# Side-chain changes in a minibinder against Si:dkey-33c12.4

The target is Si:dkey-33c12.4 from Percomorphaceae, possibly a single domain of it: VIQLDEAFVNMGNRLAASGQYEKAVKCFTEAIKFNPKEFKLFGNRSLCFERLQQYESALTDADVALSMEPNWIKGLFRKGKALCGLKRYYEASLIYKEVLRLESTKKTKV

The starting design is a 70-residue minibinder: MSRRERRREIRAFLEMLRLEYRALQIILRREEEEDDPDVPFEAGELEEILALILLYEEEEEEEEARRRRQ

The two are predicted to dock like this:
Amino acid sequence: VIQLDEAFVNMGNRLAASGQYEKAVKCFTEAIKFNPKEFKLFGNRSLCFERLQQYESALTDADVALSMEPNWIKGLFRKGKALCGLKRYYEASLIYKEVLRLESTKKTKV
Amino acid sequence: MSRRERRREIRAFLEMLRLEYRALQIILRREEEEDDPDVPFEAGELEEILALILLYEEEEEEEEARRRRQ
Repeated sequence: VIQLDEAFVNMGNRLAASGQYEKAVKCFTEAIKFNPKEFKLFGNRSLCFERLQQYESALTDADVALSMEPNWIKGLFRKGKALCGLKRYYEASLIYKEVLRLESTKKTKV
Repeated sequence: MSRRERRREIRAFLEMLRLEYRALQIILRREEEEDDPDVPFEAGELEEILALILLYEEEEEEEEARRRRQ
């Protein structure tokens, strides 16, 4: 079970790196079935949907990831990219500003 | 659309692109530090954003030049 979800994640990553985003989506969808609380899988699928120009699906997956990890910087960026694809540029600007704010806050805490 | 409205739209979109660029730089630095990214970002994503920034900066400069000739 753990070996199967690891295999799907690894295959999804390789397919995405080679630009085979439709196949990568299928792999991440299978991985999610085995591990539905792993927020990074939704972030990975969101990236693939954005590259396929399926921006509503990309936004939905980014929001699912952020519901689990609200300050996940990569998740915020995925949401920003989806919003850009939907031509919701002001909302994308706000999301990117939040990424910058979170980075600045981490530096202050150190 | 008026020339003034177009200049405002170009500036607003350019500001969004610059924010995106800065946000992606943060992500790439963190990916390098973690040394174990879940999905590799494409090497060209940062360059794509930069190309758009340069394109729209050129349009902004053209609009500024027209304004000065007036």

The binder's first helix lies along a largely hydrophobic target surface that includes Phe77, Tyr89, Tyr96, Val99 and Leu100, bordered by Lys74 and Lys81. The following loop and the start of the second helix reach a neighbouring patch around target Phe28, Lys40, Asn44, Arg51 and Arg78. All structures are predicted, and the outcomes are computed from their interfaces rather than measured.

## 1. E20F and I26F

Both changes put phenylalanine in the first helix. Binder Glu20 rests against target Phe77 and Tyr96, hydrogen-bonds to Tyr96 and forms a salt bridge with Lys81, while binder Ile26 touches target Leu100 and Glu103. The predicted effect is strongly negative relative to the starting design. The mutant cannot be placed reliably on the target, so neither change can be singled out.

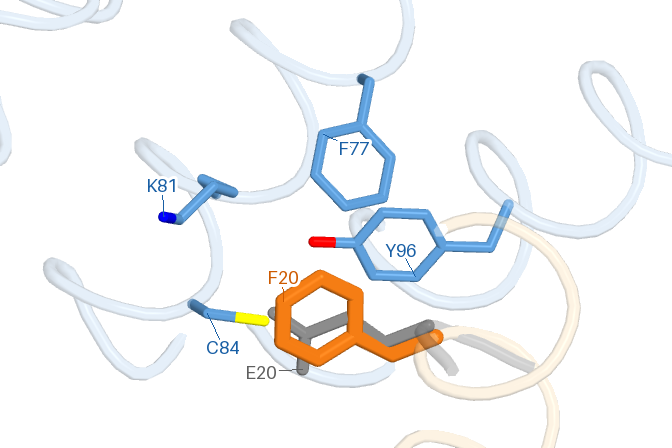
E20F, with the old side chain in gray, the new one in orange, and target Phe77, Lys81, Cys84 and Tyr96 in blue. Only one of the repeated predictions is pictured each time, with dashes for its possible hydrogen bonds; the description keeps to bonds found in a majority of the models.

## 2. A23K

Binder Ala23, in the first helix, sits against target Phe77, Tyr96 and Val99. Lysine here has a negative predicted effect. The binder shifts, and Lys23 meets target Leu100 instead. A long, charged side chain probably cannot settle into the hydrophobic space that holds alanine's methyl group.

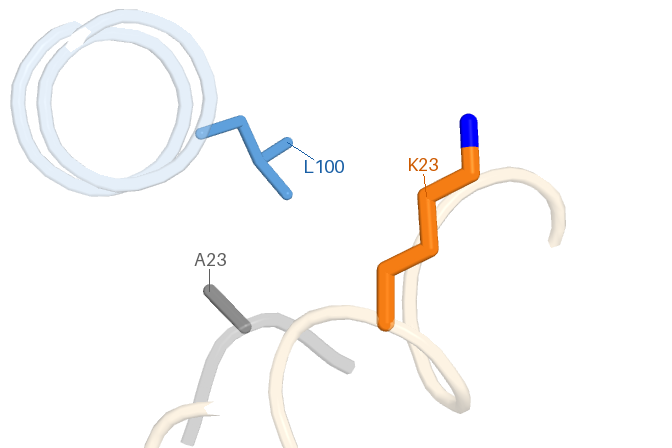
A23K beside target Leu100, with the old binder overlaid on the new pose.

## 3. E31P

Late in the first helix, binder Glu31 forms a salt bridge with target Lys74. The predicted effect of proline is neutral, and the change is not kept. Pro31 makes no consistent target contact, which suggests that this salt bridge is dispensable in the starting design.

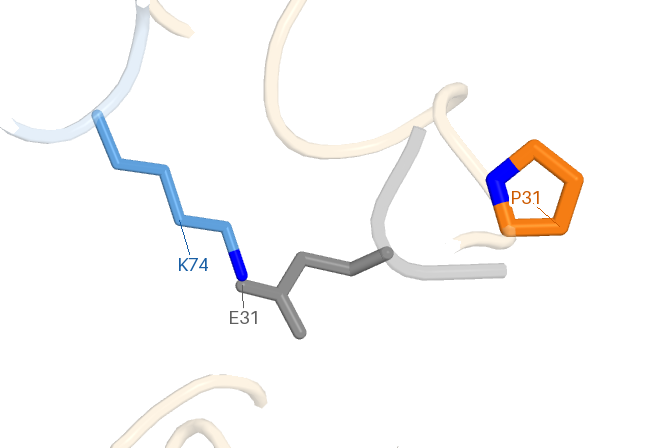
E31P near target Lys74.

## 4. E20I and E42K

This mutant replaces binder Glu20, which touches target Phe77 and Tyr96 and pairs with Lys81, and loop residue Glu42, which pairs with target Arg51. Together the changes have a large negative predicted effect. No dependable binding arrangement emerges. Removing both acids and adding a positive charge plausibly suits this basic surface poorly.

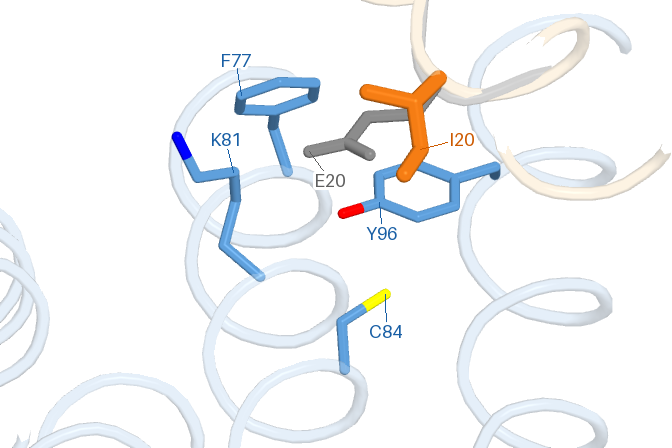
E20I among target Phe77, Lys81, Cys84 and Tyr96.

## 5. E42S

Here binder Glu42, the loop's salt-bridge partner for target Arg51, changes alone. The predicted effect is negligible, so the starting design remains the running best. Ser42 has no lasting contact with the target. The bridge appears to matter little, perhaps because binder Glu45 also pairs with that arginine.

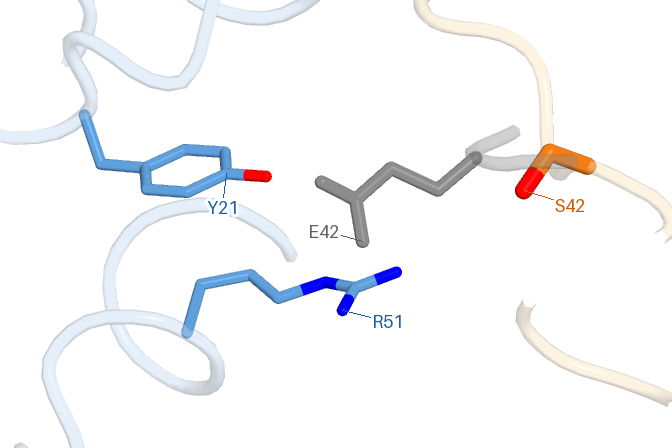
E42S with target Tyr21 and Arg51.

## 6. L19I and E45R

Binder Leu19, in the first helix, contacts target Ser93, Tyr96 and Lys97. Glu45, in the second, pairs with target Arg51 and Lys81. For this mutant the predicted effect is negative. Ile19 loses target Ser93, while Arg45 gains a bridge to target Glu50 but lies close to Arg51 and Lys81. Charge repulsion, reduced packing or both could be responsible.

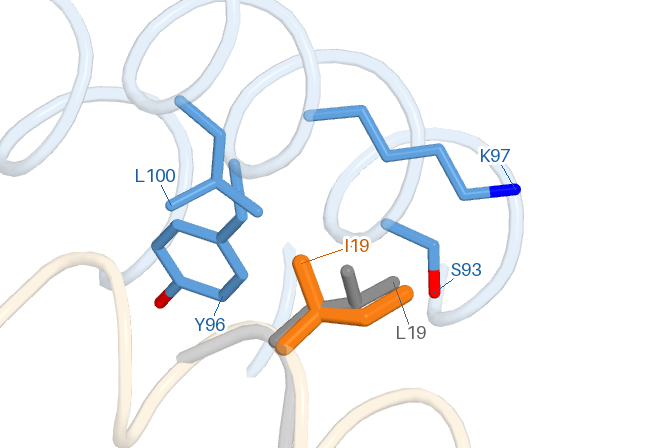
L19I with target Ser93, Tyr96, Lys97 and Leu100.

## 7. F41Y

In the binder's loop, Phe41 lies against target Lys74 and Arg78. Adding a hydroxyl has a positive predicted effect, and this mutant becomes the running best. Tyr41 keeps both contacts, reaches target Leu47 and Phe77, and hydrogen-bonds to Arg78. Nearby, the backbone of binder Val39 gains a hydrogen bond to target Asn44. A ring with a polar tip probably seats the loop better where hydrophobic and charged groups meet.

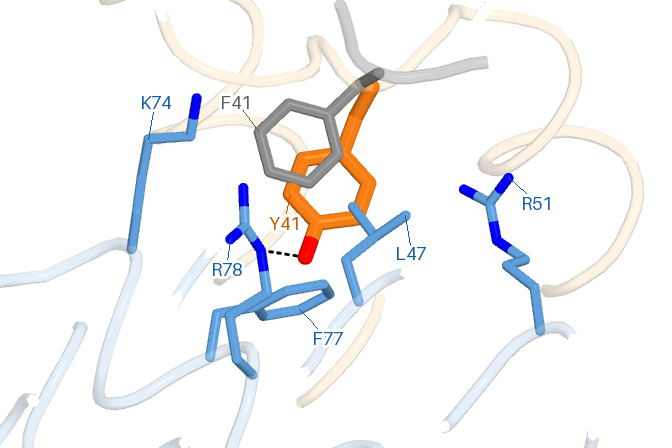
F41Y among target Leu47, Arg51, Lys74, Phe77 and Arg78.

## 8. V39I

Binder Val39, also in the loop, now touches target Asn13, Ala16, Phe28, Asn44 and Leu47, and its backbone hydrogen-bonds to Asn44 and Arg78. The predicted effect is positive, so V39I joins F41Y in the running best. Ile39 gives up target Asn13, keeps the rest and adds a backbone hydrogen bond to target Lys74. Its extra carbon may fill the hydrophobic patch more fully while preserving valine's branched shape.

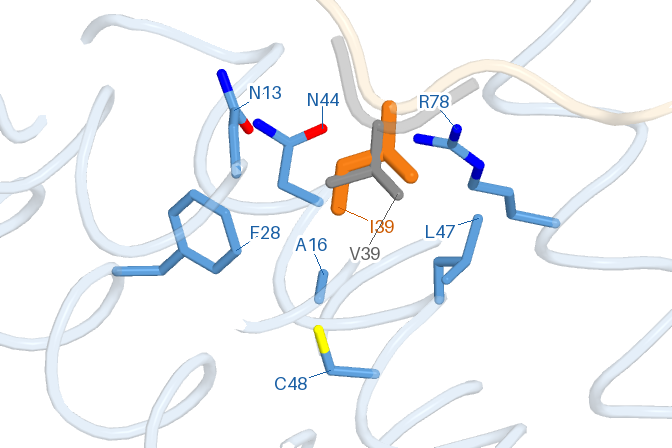
V39I with nearby target residues, including Ala16, Phe28, Asn44, Leu47 and Arg78.

## 9. E15R and E31A

In the first helix, binder Glu15 only grazes target Ser93, and binder Glu31 pairs with target Lys74. The changes have a negative predicted effect against the running best. Arg15 stays peripheral, Ala31 makes no regular contact, and binder Ile39 loses its backbone hydrogen bonds. A disturbed loop may explain the result, but the cause is unclear, since replacing Glu31 with proline is tolerated in the starting design.

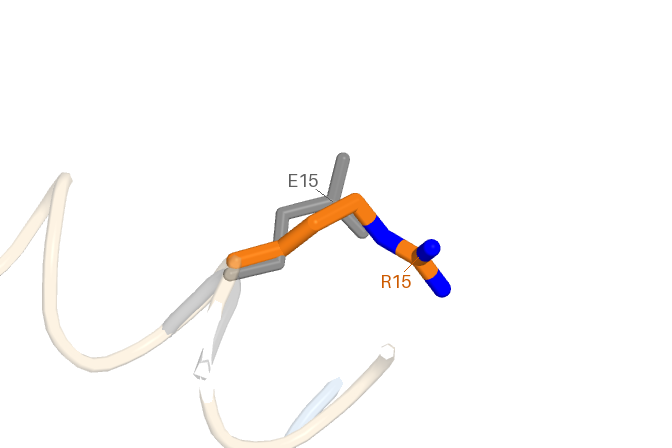
E15R, with no target residue close enough to be drawn.

## 10. A23L and E45G

Binder Ala23 faces target Phe77, Tyr96 and Val99, and binder Glu45 now pairs only with target Arg51. The predicted effect is negative. Leu23 keeps alanine's partners and Gly45 has none, while binder Ile26 loses target Leu100. Leucine may crowd the helix, or glycine may cost a useful salt bridge and loosen the second helix.

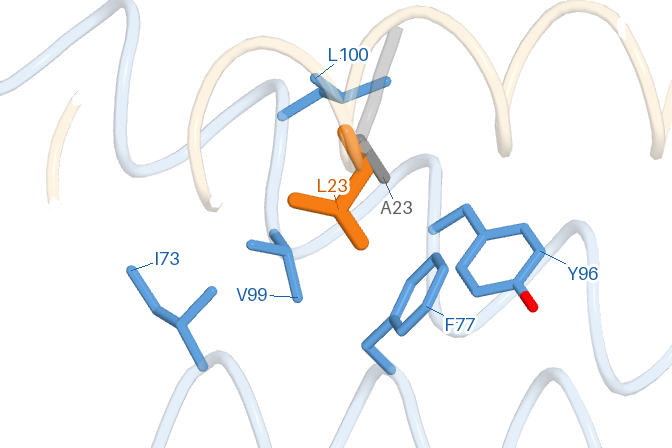
A23L among target Ile73, Phe77, Tyr96, Val99 and Leu100.

## 11. E20Y

This mutant changes only binder Glu20, which lies against target Phe77 and Tyr96 and pairs with Lys81. A strongly negative predicted effect follows. Tyr20 touches the same residues but cannot form the salt bridge. Every uncharged replacement tried here belongs to a much poorer mutant, suggesting that hydrophobic contact cannot stand in for the charge pair.

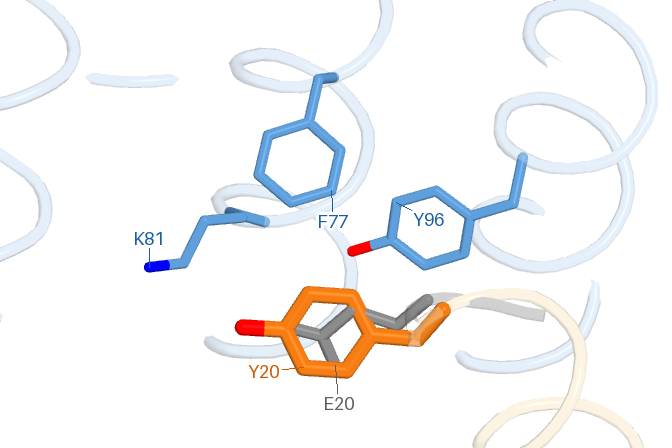
E20Y with target Phe77, Lys81 and Tyr96.

## 12. A23V

Valine replaces binder Ala23 opposite target Phe77, Tyr96 and Val99. Its predicted effect is neutral, and alanine stays. Val23 adds a contact with target Leu100, but binder Ile26 loses its own contact there, and binder Ile39 loses its hydrogen bond to target Lys74. The site seems to accept a little more hydrophobic bulk without rewarding it.

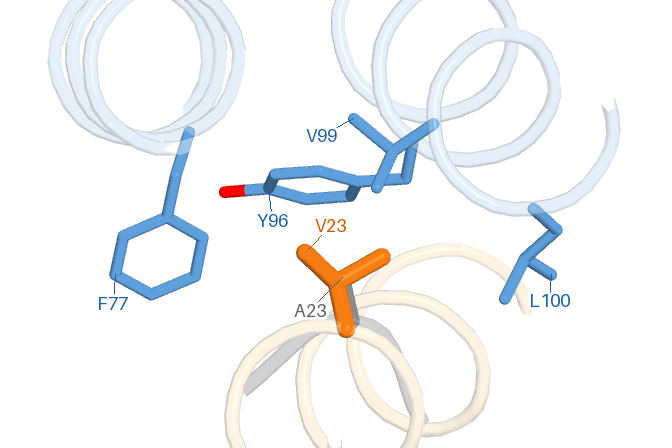
A23V with target Phe77, Tyr96, Val99 and Leu100.

## 13. A23I and I26F

Binder Ala23 contacts target Phe77, Tyr96 and Val99, and Ile26, one helical turn along, contacts target Leu100 and Glu103. Enlarging both gives a negative predicted effect. Ile23 reaches Leu100, Phe26 trades it for target Ile73, and binder Arg29 and Arg30 lose their salt bridges to target Glu103. The combined bulk may displace this part of the helix.

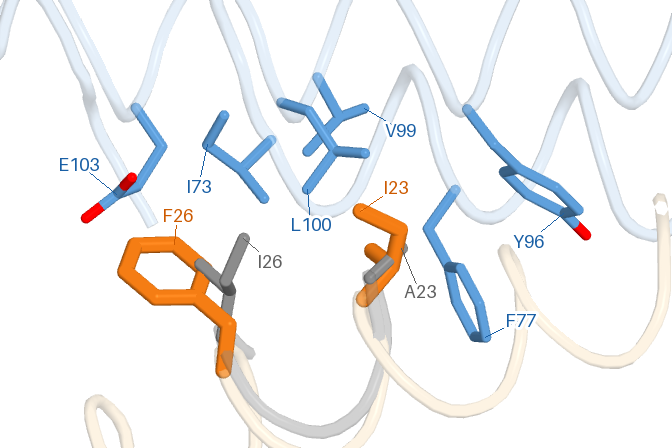
A23I and I26F with target Ile73, Phe77, Tyr96, Val99, Leu100 and Glu103.

## 14. I26Y and D38Q

Binder Ile26 touches target Leu100 and Glu103, while loop residue Asp38 now lies against target Trp72 and Lys74 and pairs with Arg78. The predicted effect is negative by a wide margin. Tyr26 exchanges target Leu100 for Ile73, Gln38 touches only target Lys40, and binder Ile39 loses its backbone hydrogen bonds. Both helix and loop contacts are altered, so either change could contribute.

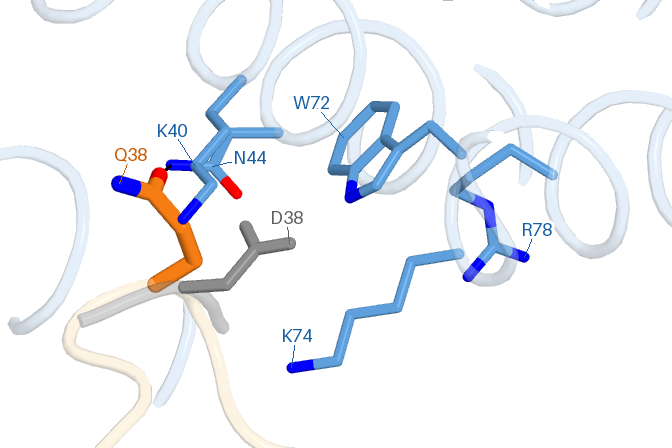
D38Q among target Lys40, Asn44, Trp72, Lys74 and Arg78.

## 15. E9K

Early in the first helix, binder Glu9 touches target Tyr89. Reversing its charge has no appreciable predicted effect, and the running best stands. Lys9 makes no persistent contact, as might be expected of an edge position that contributes little.

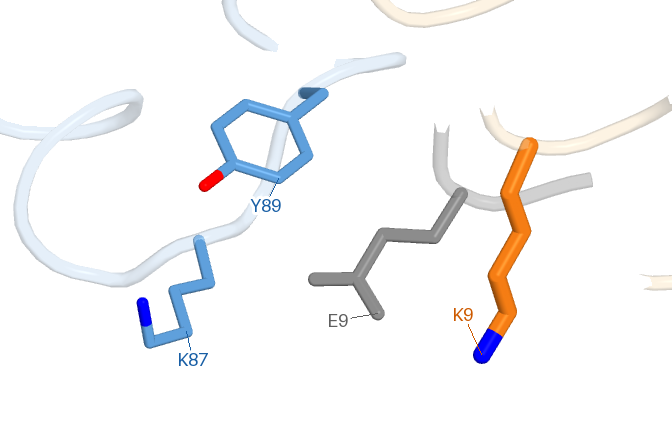
E9K near target Lys87 and Tyr89.

## 16. R22H

Binder Arg22, in the first helix, leans on target Leu100. With histidine the predicted effect is neutral, so arginine is retained. His22 keeps the contact, which apparently needs neither arginine's length nor its full charge.

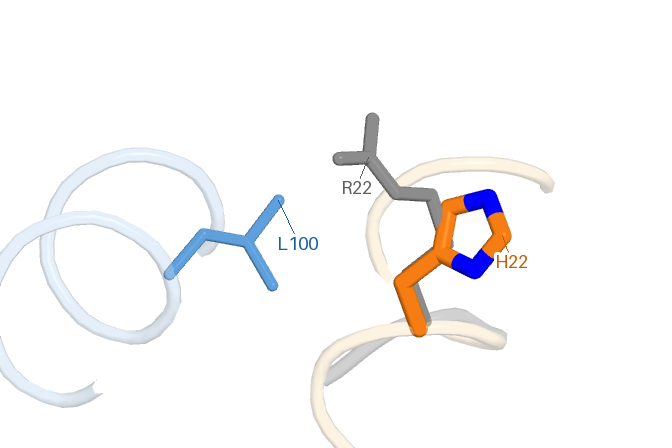
R22H beside target Leu100.

## 17. F13K and D38T

Binder Phe13, in the first helix, touches target Tyr89. Loop residue Asp38 contacts target Trp72 and Lys74 and pairs with Arg78. The predicted effect is positive, and both changes enter the running best. Lys13 still meets Tyr89. Thr38 gives up the salt bridge but touches target Lys40 and Trp72 and hydrogen-bonds to Lys74, and binder Ile39 keeps its backbone hydrogen bonds. Short, polar threonine may fit the loop better than the longer glutamine, although the gain cannot be assigned to either change alone.

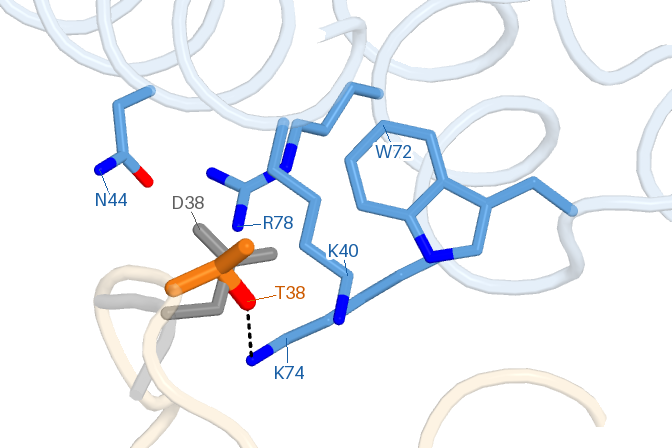
D38T among target Lys40, Asn44, Trp72, Lys74 and Arg78.

## The final design and what the target favors

Mutant 17 is the best overall. It carries F13K, D38T, V39I and F41Y, whose combined predicted effect is strongly positive relative to the start, and its interface is modelled with confidence.

Its sequence is: MSRRERRREIRAKLEMLRLEYRALQIILRREEEEDDPTIPYEAGELEEILALILLYEEEEEEEEARRRRQ

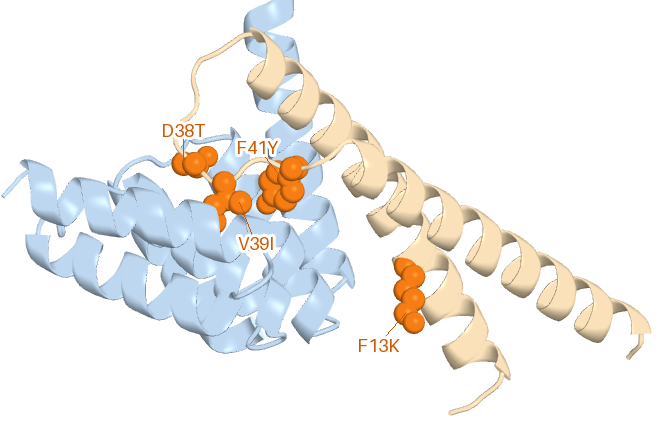
The whole final complex, with the target in pale blue, the binder in pale orange and the side chains that differ from the start as orange spheres.

The predictions favor a helix that lays binder Met16, Leu19, Ala23, Leu24, Ile26 and Ile27 along the target surface around Phe77, Tyr96 and Leu100. Within that hydrophobic face, they favor glutamate at binder position 20, paired with target Lys81, and a small nonpolar residue, alanine or valine, at 23. Binder positions 9, 22, 31 and 42 each tolerate the substitution tried there alone.

In the binder's loop, the predictions favor isoleucine at 39, against target Ala16, Phe28 and Leu47, with its backbone hydrogen-bonded to the target. They also favor tyrosine at 41, among target Leu47, Lys74 and Phe77, although its hydrogen bond to Arg78 is absent from the final model. Threonine at binder position 38 is supported only together with lysine at 13.

The clearest things to avoid in the binder are a hydrophobic or aromatic replacement for Glu20 and a lysine at 23. On weaker evidence from paired changes, the predictions also disfavor leucine or isoleucine at 23, aromatic rings at 26, loss of the acid at 45, and changes that break the loop's whole set of backbone hydrogen bonds at Ile39.